# Fitting a nanobody to a LysR-type helix-turn-helix protein

An aspartate sits in a loop just past the end of a helix, flanked by a phenylalanine and an isoleucine. It marks our site on the target, an HTH lysR-type domain-containing protein from Chloroflexota.

Target sequence: MELRQLISFYHVARLRSVSKAARTLELGQPTVTTHLRKLEDEFDIVLFDRIKRPIQLTSEGSTLLELVTPVIQAVDTLKNPKRTTASAEDHS

Starting nanobody: EVQLVESGGGLVQAGGSLRLFCAASGFTLRHLGMAWLRQAPGKRREWVALIKFNGSTYYADSVKDRFTISRDNAKNTVSLQMNSLKPEDTAIYFCARRFLHRLDLWGQGTQVTVSS

Folding the sequences together gives this model.
């Protein structure tokens, strides 16, 4: 498991689109797809239904998203400590 | 409401065969990995077989080539075919659900006894 894989998963889940996530992250779509596949292999779960657009989280994917969200927010806080100070309500 | 129920255990002669079943209710097996474990009297619980979400299978060395794990997504069940049984296979066998590197749901277990 690598942080980039979690970031890719987070953005695909939020944007409901591999292509939009890839553009946001400045990555190729194959790279984002590989990140999702590696997470699925690591956690032994299916993250998204393969059904029609927009893509949809499985219940297991939704549970992982709940766990991943605070990790992504903590990393963002580390990279941008001044923003954390400006957003005091987020600290409680 | 979420549960696993094992069945198919019993008494069998050495060299014989037995098939265990694990029925899941309240969730769908096809999105995650499932495992069989066993616990002999006085011993720690040990893993026996794993079927991953993608259908890949893995076995403990002690049961390799004798046991086969399989999944029936339509019936929402996992099974364990046990062939060439030995007295050392005597144990309570448990079905378990894997989630995020953990076994987070267990069945009650089914007794398998192999006599010589």
């Amino acid at each position: 498991m690598e942080l980039r894989q979690l970031i890719s998963f987070y953005h695909v889940a939020r944007l409901r689109s591999v292509s939009k996530a890839a553009r946001t992250l400045e990555l190729g779509q194959p790279t984002v797809t590989t990140h999702l596949r590696k997470l699925e292999d690591e956690f032994d779960i299916v993250l998204f239904d393969r059904i029609k657009r927009p893509i949809q989280l499985t219940s297991e994917g939704s549970t992982l998203l709940e766990l991943v969200t605070p990790v992504i927010q903590a990393v963002d806080t580390l990279k941008n400590p001044k923003r954390t100070t400006a957003s005091a309500e987020d600290h409680s | 409401e979420v549960q696993l129920v094992e069945s198919g255990g019993g008494l069998v002669q050495a060299g014989g065969s037995l098939r265990l079943f694990c029925a899941a209710s309240g969730f769908t097996l096809r999105h995650l990995g499932m495992a069989w474990l066993r616990q002999a009297p006085g011993k720690r619980r040990e893993w026996v077989a794993l079927i991953k979400f993608n259908g890949s299978t893995y076995y403990a060395d002690s049961v390799k080539d004798r046991f086969t794990i399989s999944r029936d997504n339509a019936k929402n069940t996992v099974s364990l075919q046990m062939n060439s049984l030995k007295p050392e296979d005597t144990a309570i066998y448990f079905c378990a659900r894997r989630f995020l590197h953990r076994l987070d749901l267990w069945g009650q277990g089914t007794q398998v006894t192999v006599s010589s």

That aspartate is Asp44. The target also presents Ile45, Val46 and Thr58 in loops, and Glu40, Asp41, Glu42, Phe43, Glu60, Thr63, Leu64 and Leu67 in helices.

All structures here are computed models, and the binding outcomes are predictions drawn from them, not measurements. Each candidate mutates the reference, the best nanobody so far, and is compared with it. Nanobody numbering is sequential, and its binding loops are CDR1, CDR2 and CDR3.

## Gly33→Tyr + Leu50→Lys

Suppose we can only afford mutations that improve binding. Does Gly33→Tyr + Leu50→Lys qualify?

Result: It doesn't; predicted binding falls. CDR1 gains a ring and CDR2 a charge, but neither this candidate nor the start can be placed reliably on the target, so contacts offer no explanation.

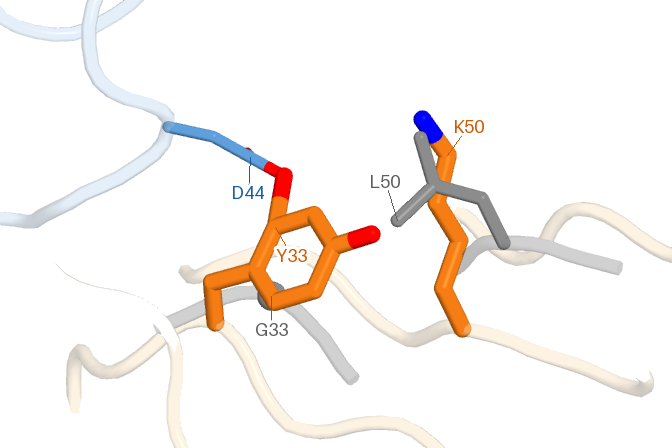
Gly33→Tyr + Leu50→Lys with target Asp44, showing old side chains in gray, new ones in orange and target residues in blue. Here and below, any dashes link polar atoms that lie close in one sampled model; the text follows the consensus of the predictions, so the two can differ.

## Leu32→Val + Phe99→Leu

Does Leu32→Val + Phe99→Leu favour binding or disfavour it?

Result: It favours predicted binding, and becomes the reference. The nanobody now takes a definite position, with Val32 in CDR1 and Leu99 in CDR3 both against target Glu60. Smaller side chains may ease the fit, though we cannot credit either mutation alone.

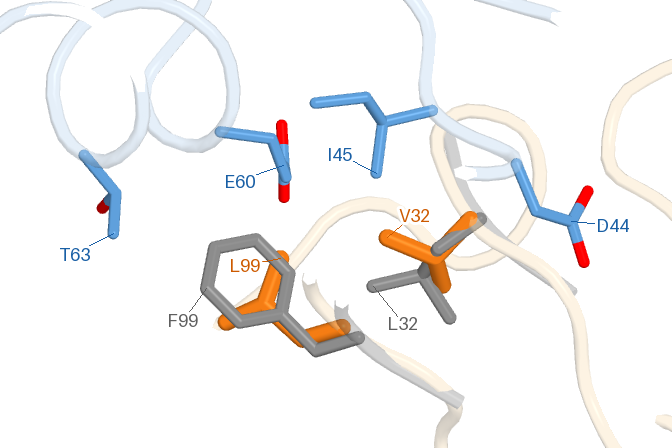
Leu32→Val + Phe99→Leu with target Asp44, Ile45, Glu60 and Thr63.

## Lys52→Arg

In your opinion, does Lys52→Arg push affinity up or down?

Result: Up, in the model, and we keep it. In CDR2, lysine merely rests against target Asp44. Arginine retains that contact, forms salt bridges with Asp41 and Asp44, and hydrogen-bonds to the Asp41 backbone. Its broad guanidinium group probably suits neighbouring acids better than a single amine does.

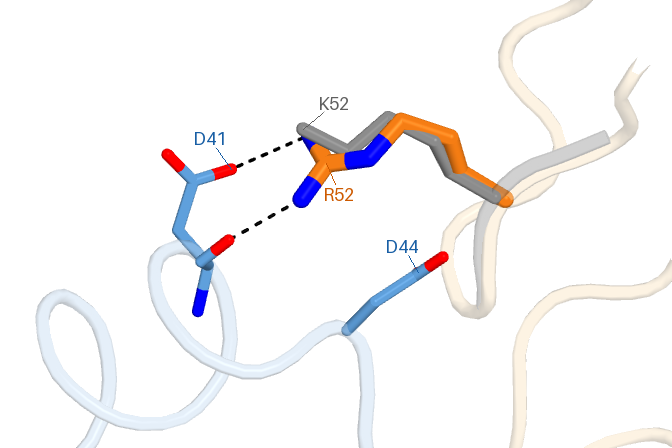
Lys52→Arg with target Asp41 and Asp44.

## Val32→Leu

Would you rate Val32→Leu as positive, negative or null for affinity?

Result: Most likely negative, by prediction, so valine stays. Both side chains touch target Glu60, but the nanobody's His31 loses its packing there. In this version of CDR1, the extra bulk may displace a neighbour.

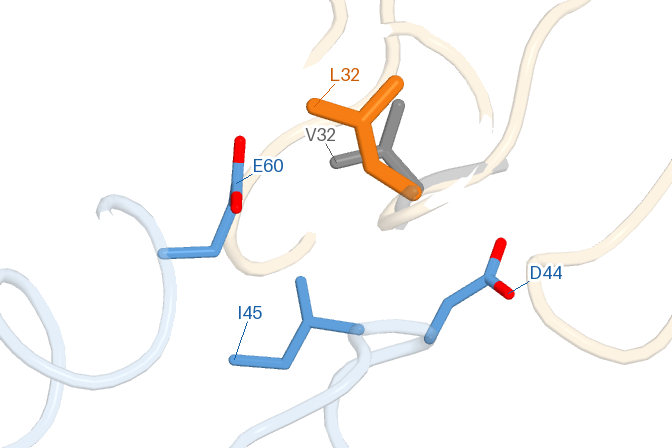
Val32→Leu with target Asp44, Ile45 and Glu60.

## Arg52→His + Phe53→Tyr

Does Arg52→His + Phe53→Tyr tighten or loosen the complex?

Result: It loosens the modelled complex, and the reference stands. Histidine hydrogen-bonds to target Asp44 but lacks arginine's salt bridges and its bond to the Asp41 backbone. Next door in CDR2, tyrosine preserves phenylalanine's contacts, reaches target Val46 and hydrogen-bonds to Asp41. The lost charge pairing plausibly outweighs those gains.

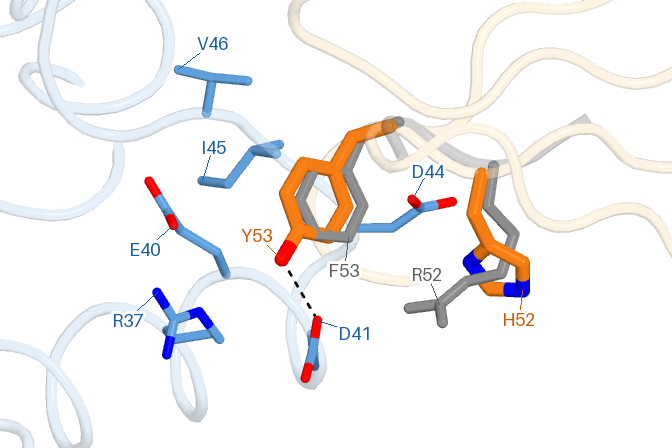
Arg52→His + Phe53→Tyr with target Glu40, Asp41, Asp44 and Val46.

## Arg30→Ser + His101→Leu

On a budget reserved for better binders, does Arg30→Ser + His101→Leu qualify?

Result: It qualifies; predicted binding rises, and both mutations carry forward. CDR1 position 30 only grazes target Val46, before and after. In CDR3, leucine gives up histidine's hydrogen bond and packing with target Glu42 but stays against Phe43. A nonpolar partner may suit that ring, although the two effects are not separated.

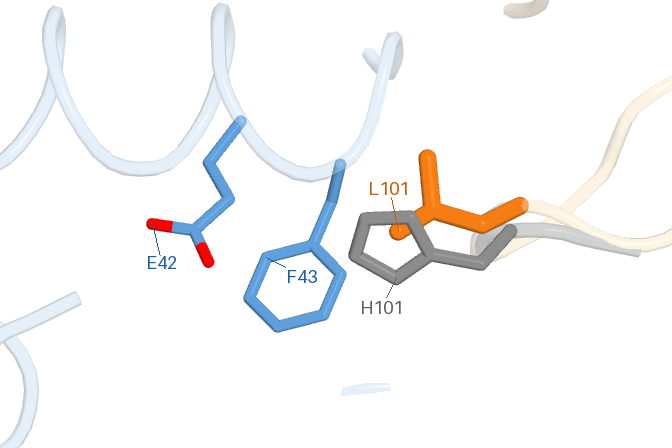
His101→Leu with target Glu42 and Phe43.

## Arg52→Tyr + Phe53→Tyr

Is binding favoured or disfavoured by Arg52→Tyr + Phe53→Tyr?

Result: Disfavoured, the model says, so we drop the pair. Tyr53 again hydrogen-bonds to target Asp41, and nanobody Gly33 gains a backbone bond to Asp44. But Tyr52 only leans on Asp44, again suggesting that arginine's salt bridges are hard to replace.

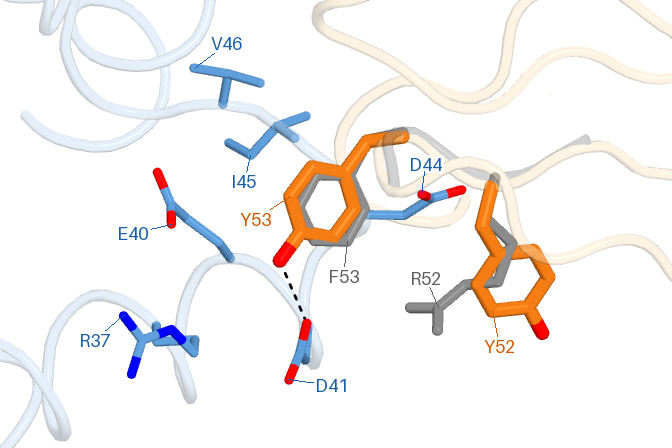
Arg52→Tyr + Phe53→Tyr with target Glu40, Asp41, Asp44 and Val46.

## Val32→Glu + Arg52→Gly

Which way do you think Val32→Glu + Arg52→Gly pushes affinity?

Result: Far down, by prediction, and the reference holds. The nanobody no longer has a dependable placement. Glutamate may be repelled by target Glu60, valine's former partner, while glycine removes the side chain that pairs with target Asp41 and Asp44.

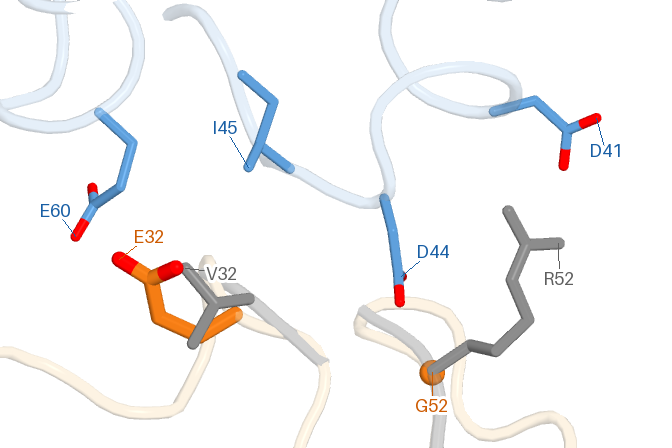
Val32→Glu + Arg52→Gly, overlaid on the reference's pose, with target Asp41, Asp44, Ile45 and Glu60.

## Val32→Ala + Asn54→Thr

Is Val32→Ala + Asn54→Thr positive, negative or null for affinity?

Result: Negative, most likely, in the model; neither is kept. Alanine only brushes target Asp44, Ile45 and Glu60, and nanobody His31 loses its hydrogen bond to Glu60. In CDR2, threonine gives up asparagine's faint touch on target Asp41. Nanobody Leu100 gains contact with target Leu64, apparently too little to compensate.

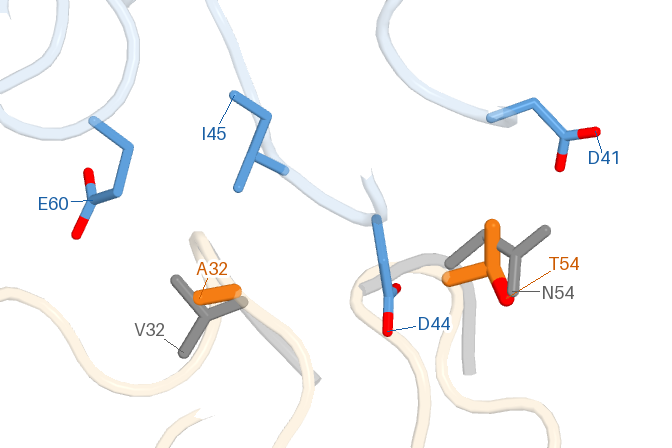
Val32→Ala + Asn54→Thr with target Asp41, Asp44, Ile45 and Glu60.

## His31→Arg + Leu99→Trp

In the model, does His31→Arg + Leu99→Trp tighten or loosen the complex?

Result: It greatly loosens the modelled complex, so we discard it. Arginine keeps histidine's packing and its backbone bond to target Val46, and trades a hydrogen bond with Glu60 for a salt bridge. Tryptophan adds target Thr63, and nanobody Val32 reaches Ile45. These gains do not explain the drop, though crowding is possible.

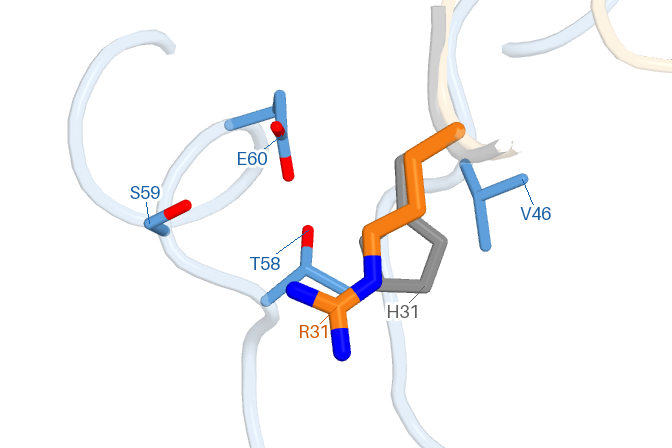
His31→Arg with target Val46, Thr58, Ser59 and Glu60.

## Arg52→His + Arg98→Lys

If we pay only for improved binding, does Arg52→His + Arg98→Lys qualify?

Result: No; predicted binding falls steeply. His52 again forfeits the salt bridges, and in CDR3, Lys98 scarcely reaches target Asp44, with which Arg98 forms a salt bridge. Leaving the target's aspartates without these partners probably costs much more than nanobody Leu100 gains by touching Leu64.

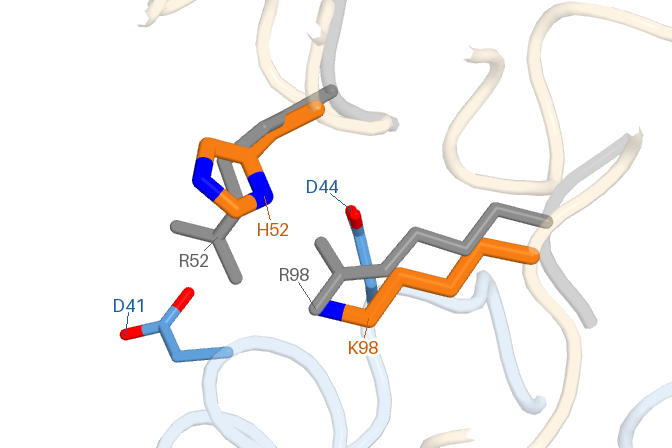
Arg52→His + Arg98→Lys with target Asp41 and Asp44.

## Leu29→Val + Val32→Leu

Does Leu29→Val + Val32→Leu favour binding or disfavour it?

Result: It favours binding in the model, giving a new reference. CDR1 position 29 has no lasting target contact either way, and position 32 stays against target Glu60. Nanobody Leu100 gains target Leu64, while Arg52 loses its Asp44 salt bridge. Leu32 alone fares worse in the earlier candidate, so Val29 may make room for it, although Ser30 and Leu101 have also arrived since.

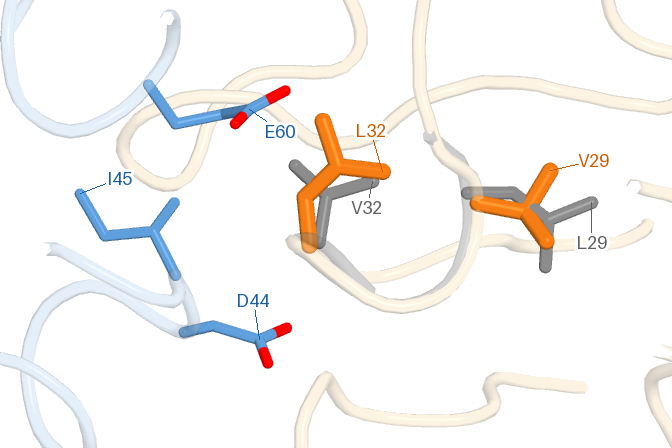
Leu29→Val + Val32→Leu with target Asp44, Ile45 and Glu60.

## Leu100→Met

What is your view: does Leu100→Met move affinity up or down?

Result: Neither, it seems; predicted affinity is about the same, and leucine stays. In CDR3, leucine touches target Phe43 and Leu64, whereas methionine touches Ile45, Thr63, Leu64 and Leu67. This largely nonpolar patch appears to accept either.

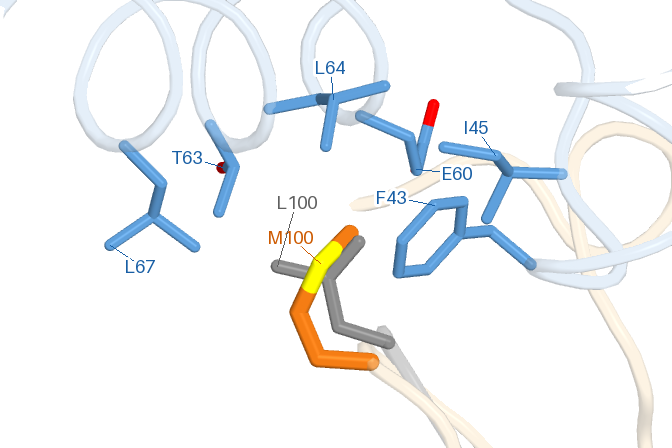
Leu100→Met with target Phe43, Ile45, Thr63, Leu64 and Leu67.

## Leu32→Phe + Leu99→Ile

How would you rate Leu32→Phe + Leu99→Ile: positive, negative or null?

Result: Most likely strongly negative for predicted affinity. Both leucines, which we keep, lie against target Glu60, whereas the candidate finds no reliable position. A rigid ring or a branch nearer the backbone may spoil that fit.

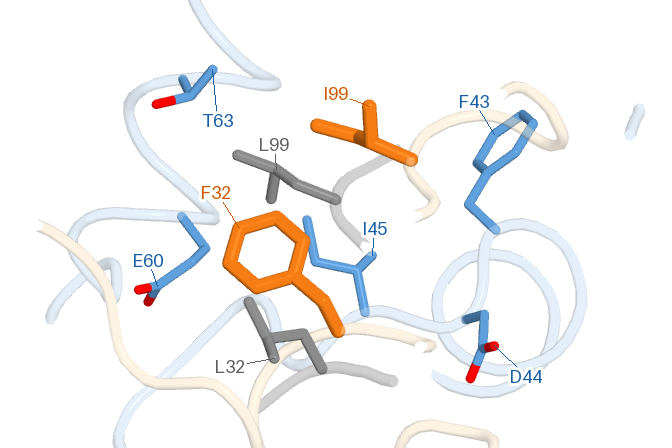
Leu32→Phe + Leu99→Ile with target Phe43, Ile45, Glu60 and Thr63.

## Gly33→Met + Leu99→Tyr

Is the complex tighter or looser with Gly33→Met + Leu99→Tyr?

Result: Much looser, as computed, so the reference remains. Methionine keeps glycine's backbone bond to target Asp44 and adds packing there. Tyrosine adds target Ile45 and a hydrogen bond to Thr63. Nanobody Arg52 regains its Asp44 salt bridge, but Leu100 leaves target Leu64. The contacts mostly suggest a gain; perhaps the added bulk shifts CDR3.

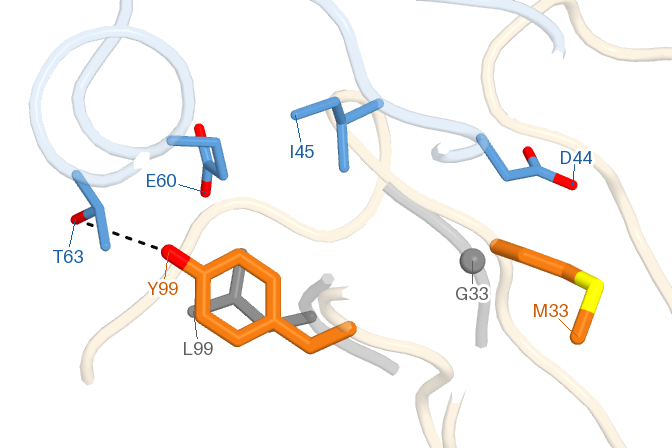
Gly33→Met + Leu99→Tyr with target Asp44, Ile45, Glu60 and Thr63.

## Leu32→Tyr + Leu101→Lys

With funds only for stronger binders, does Leu32→Tyr + Leu101→Lys qualify?

Result: It doesn't; predicted binding drops sharply. Tyrosine adds target Ile45 and a hydrogen bond to Glu60, while lysine leaves Phe43 for a salt bridge with Glu42. Nanobody Arg52 regains its Asp44 bridge, and Leu100 bonds backbone to backbone with target Phe43. Yet nanobody Leu99 and Leu100 lose Glu60 and Leu64 respectively, suggesting that these polar bonds cannot replace CDR3 packing.

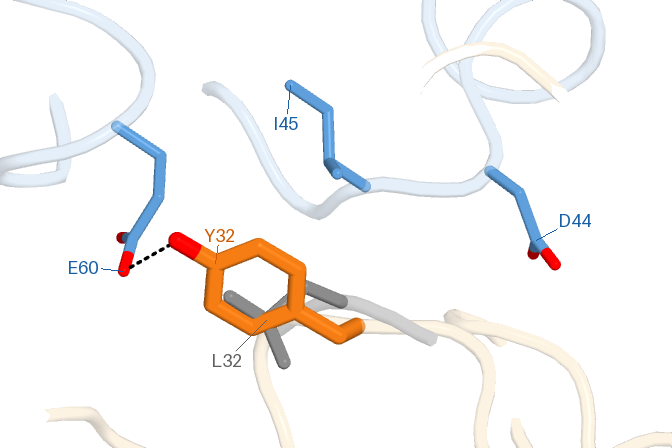
Leu32→Tyr with target Asp44, Ile45 and Glu60.

## Leu29→Val + Arg30→Ser + Lys52→Arg + Phe99→Leu + His101→Leu

The best design overall carries these mutations, with position 32 back at leucine. Its interface is confidently modelled, and its predicted binding far exceeds that of the start.

Final nanobody: EVQLVESGGGLVQAGGSLRLFCAASGFTVSHLGMAWLRQAPGKRREWVALIRFNGSTYYADSVKDRFTISRDNAKNTVSLQMNSLKPEDTAIYFCARRLLLRLDLWGQGTQVTVSS

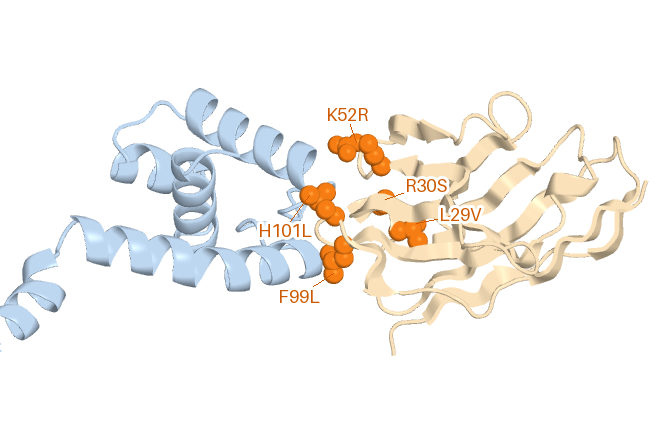
The whole final complex, with the target pale blue, the nanobody pale orange and side chains that differ from the start as orange spheres.

So what does this target want? At its acidic helix end and loop, the predictions favour arginines: nanobody Arg52 pairs with target Asp41, and Arg98 with Asp44. Nanobody Phe53 lays an aromatic ring across this stretch, while His31 and Gly33 bond backbone to backbone with target Val46 and Asp44.

Around target Glu60, the predictions favour a hydrogen bond from His31 and medium aliphatic side chains at nanobody positions 32 and 99, with Leu32 accompanied by Val29. Target Phe43 and Leu64 appear to want nonpolar partners: leucine or methionine at nanobody position 100, and leucine at 101.

They argue against removing the arginines, putting aromatics at 32 or 99, enlarging Gly33, or placing an acid at 32 or a lysine at 101. These warnings come from paired mutations, so individual blame is uncertain. They also show that extra contacts alone do not guarantee better predicted binding.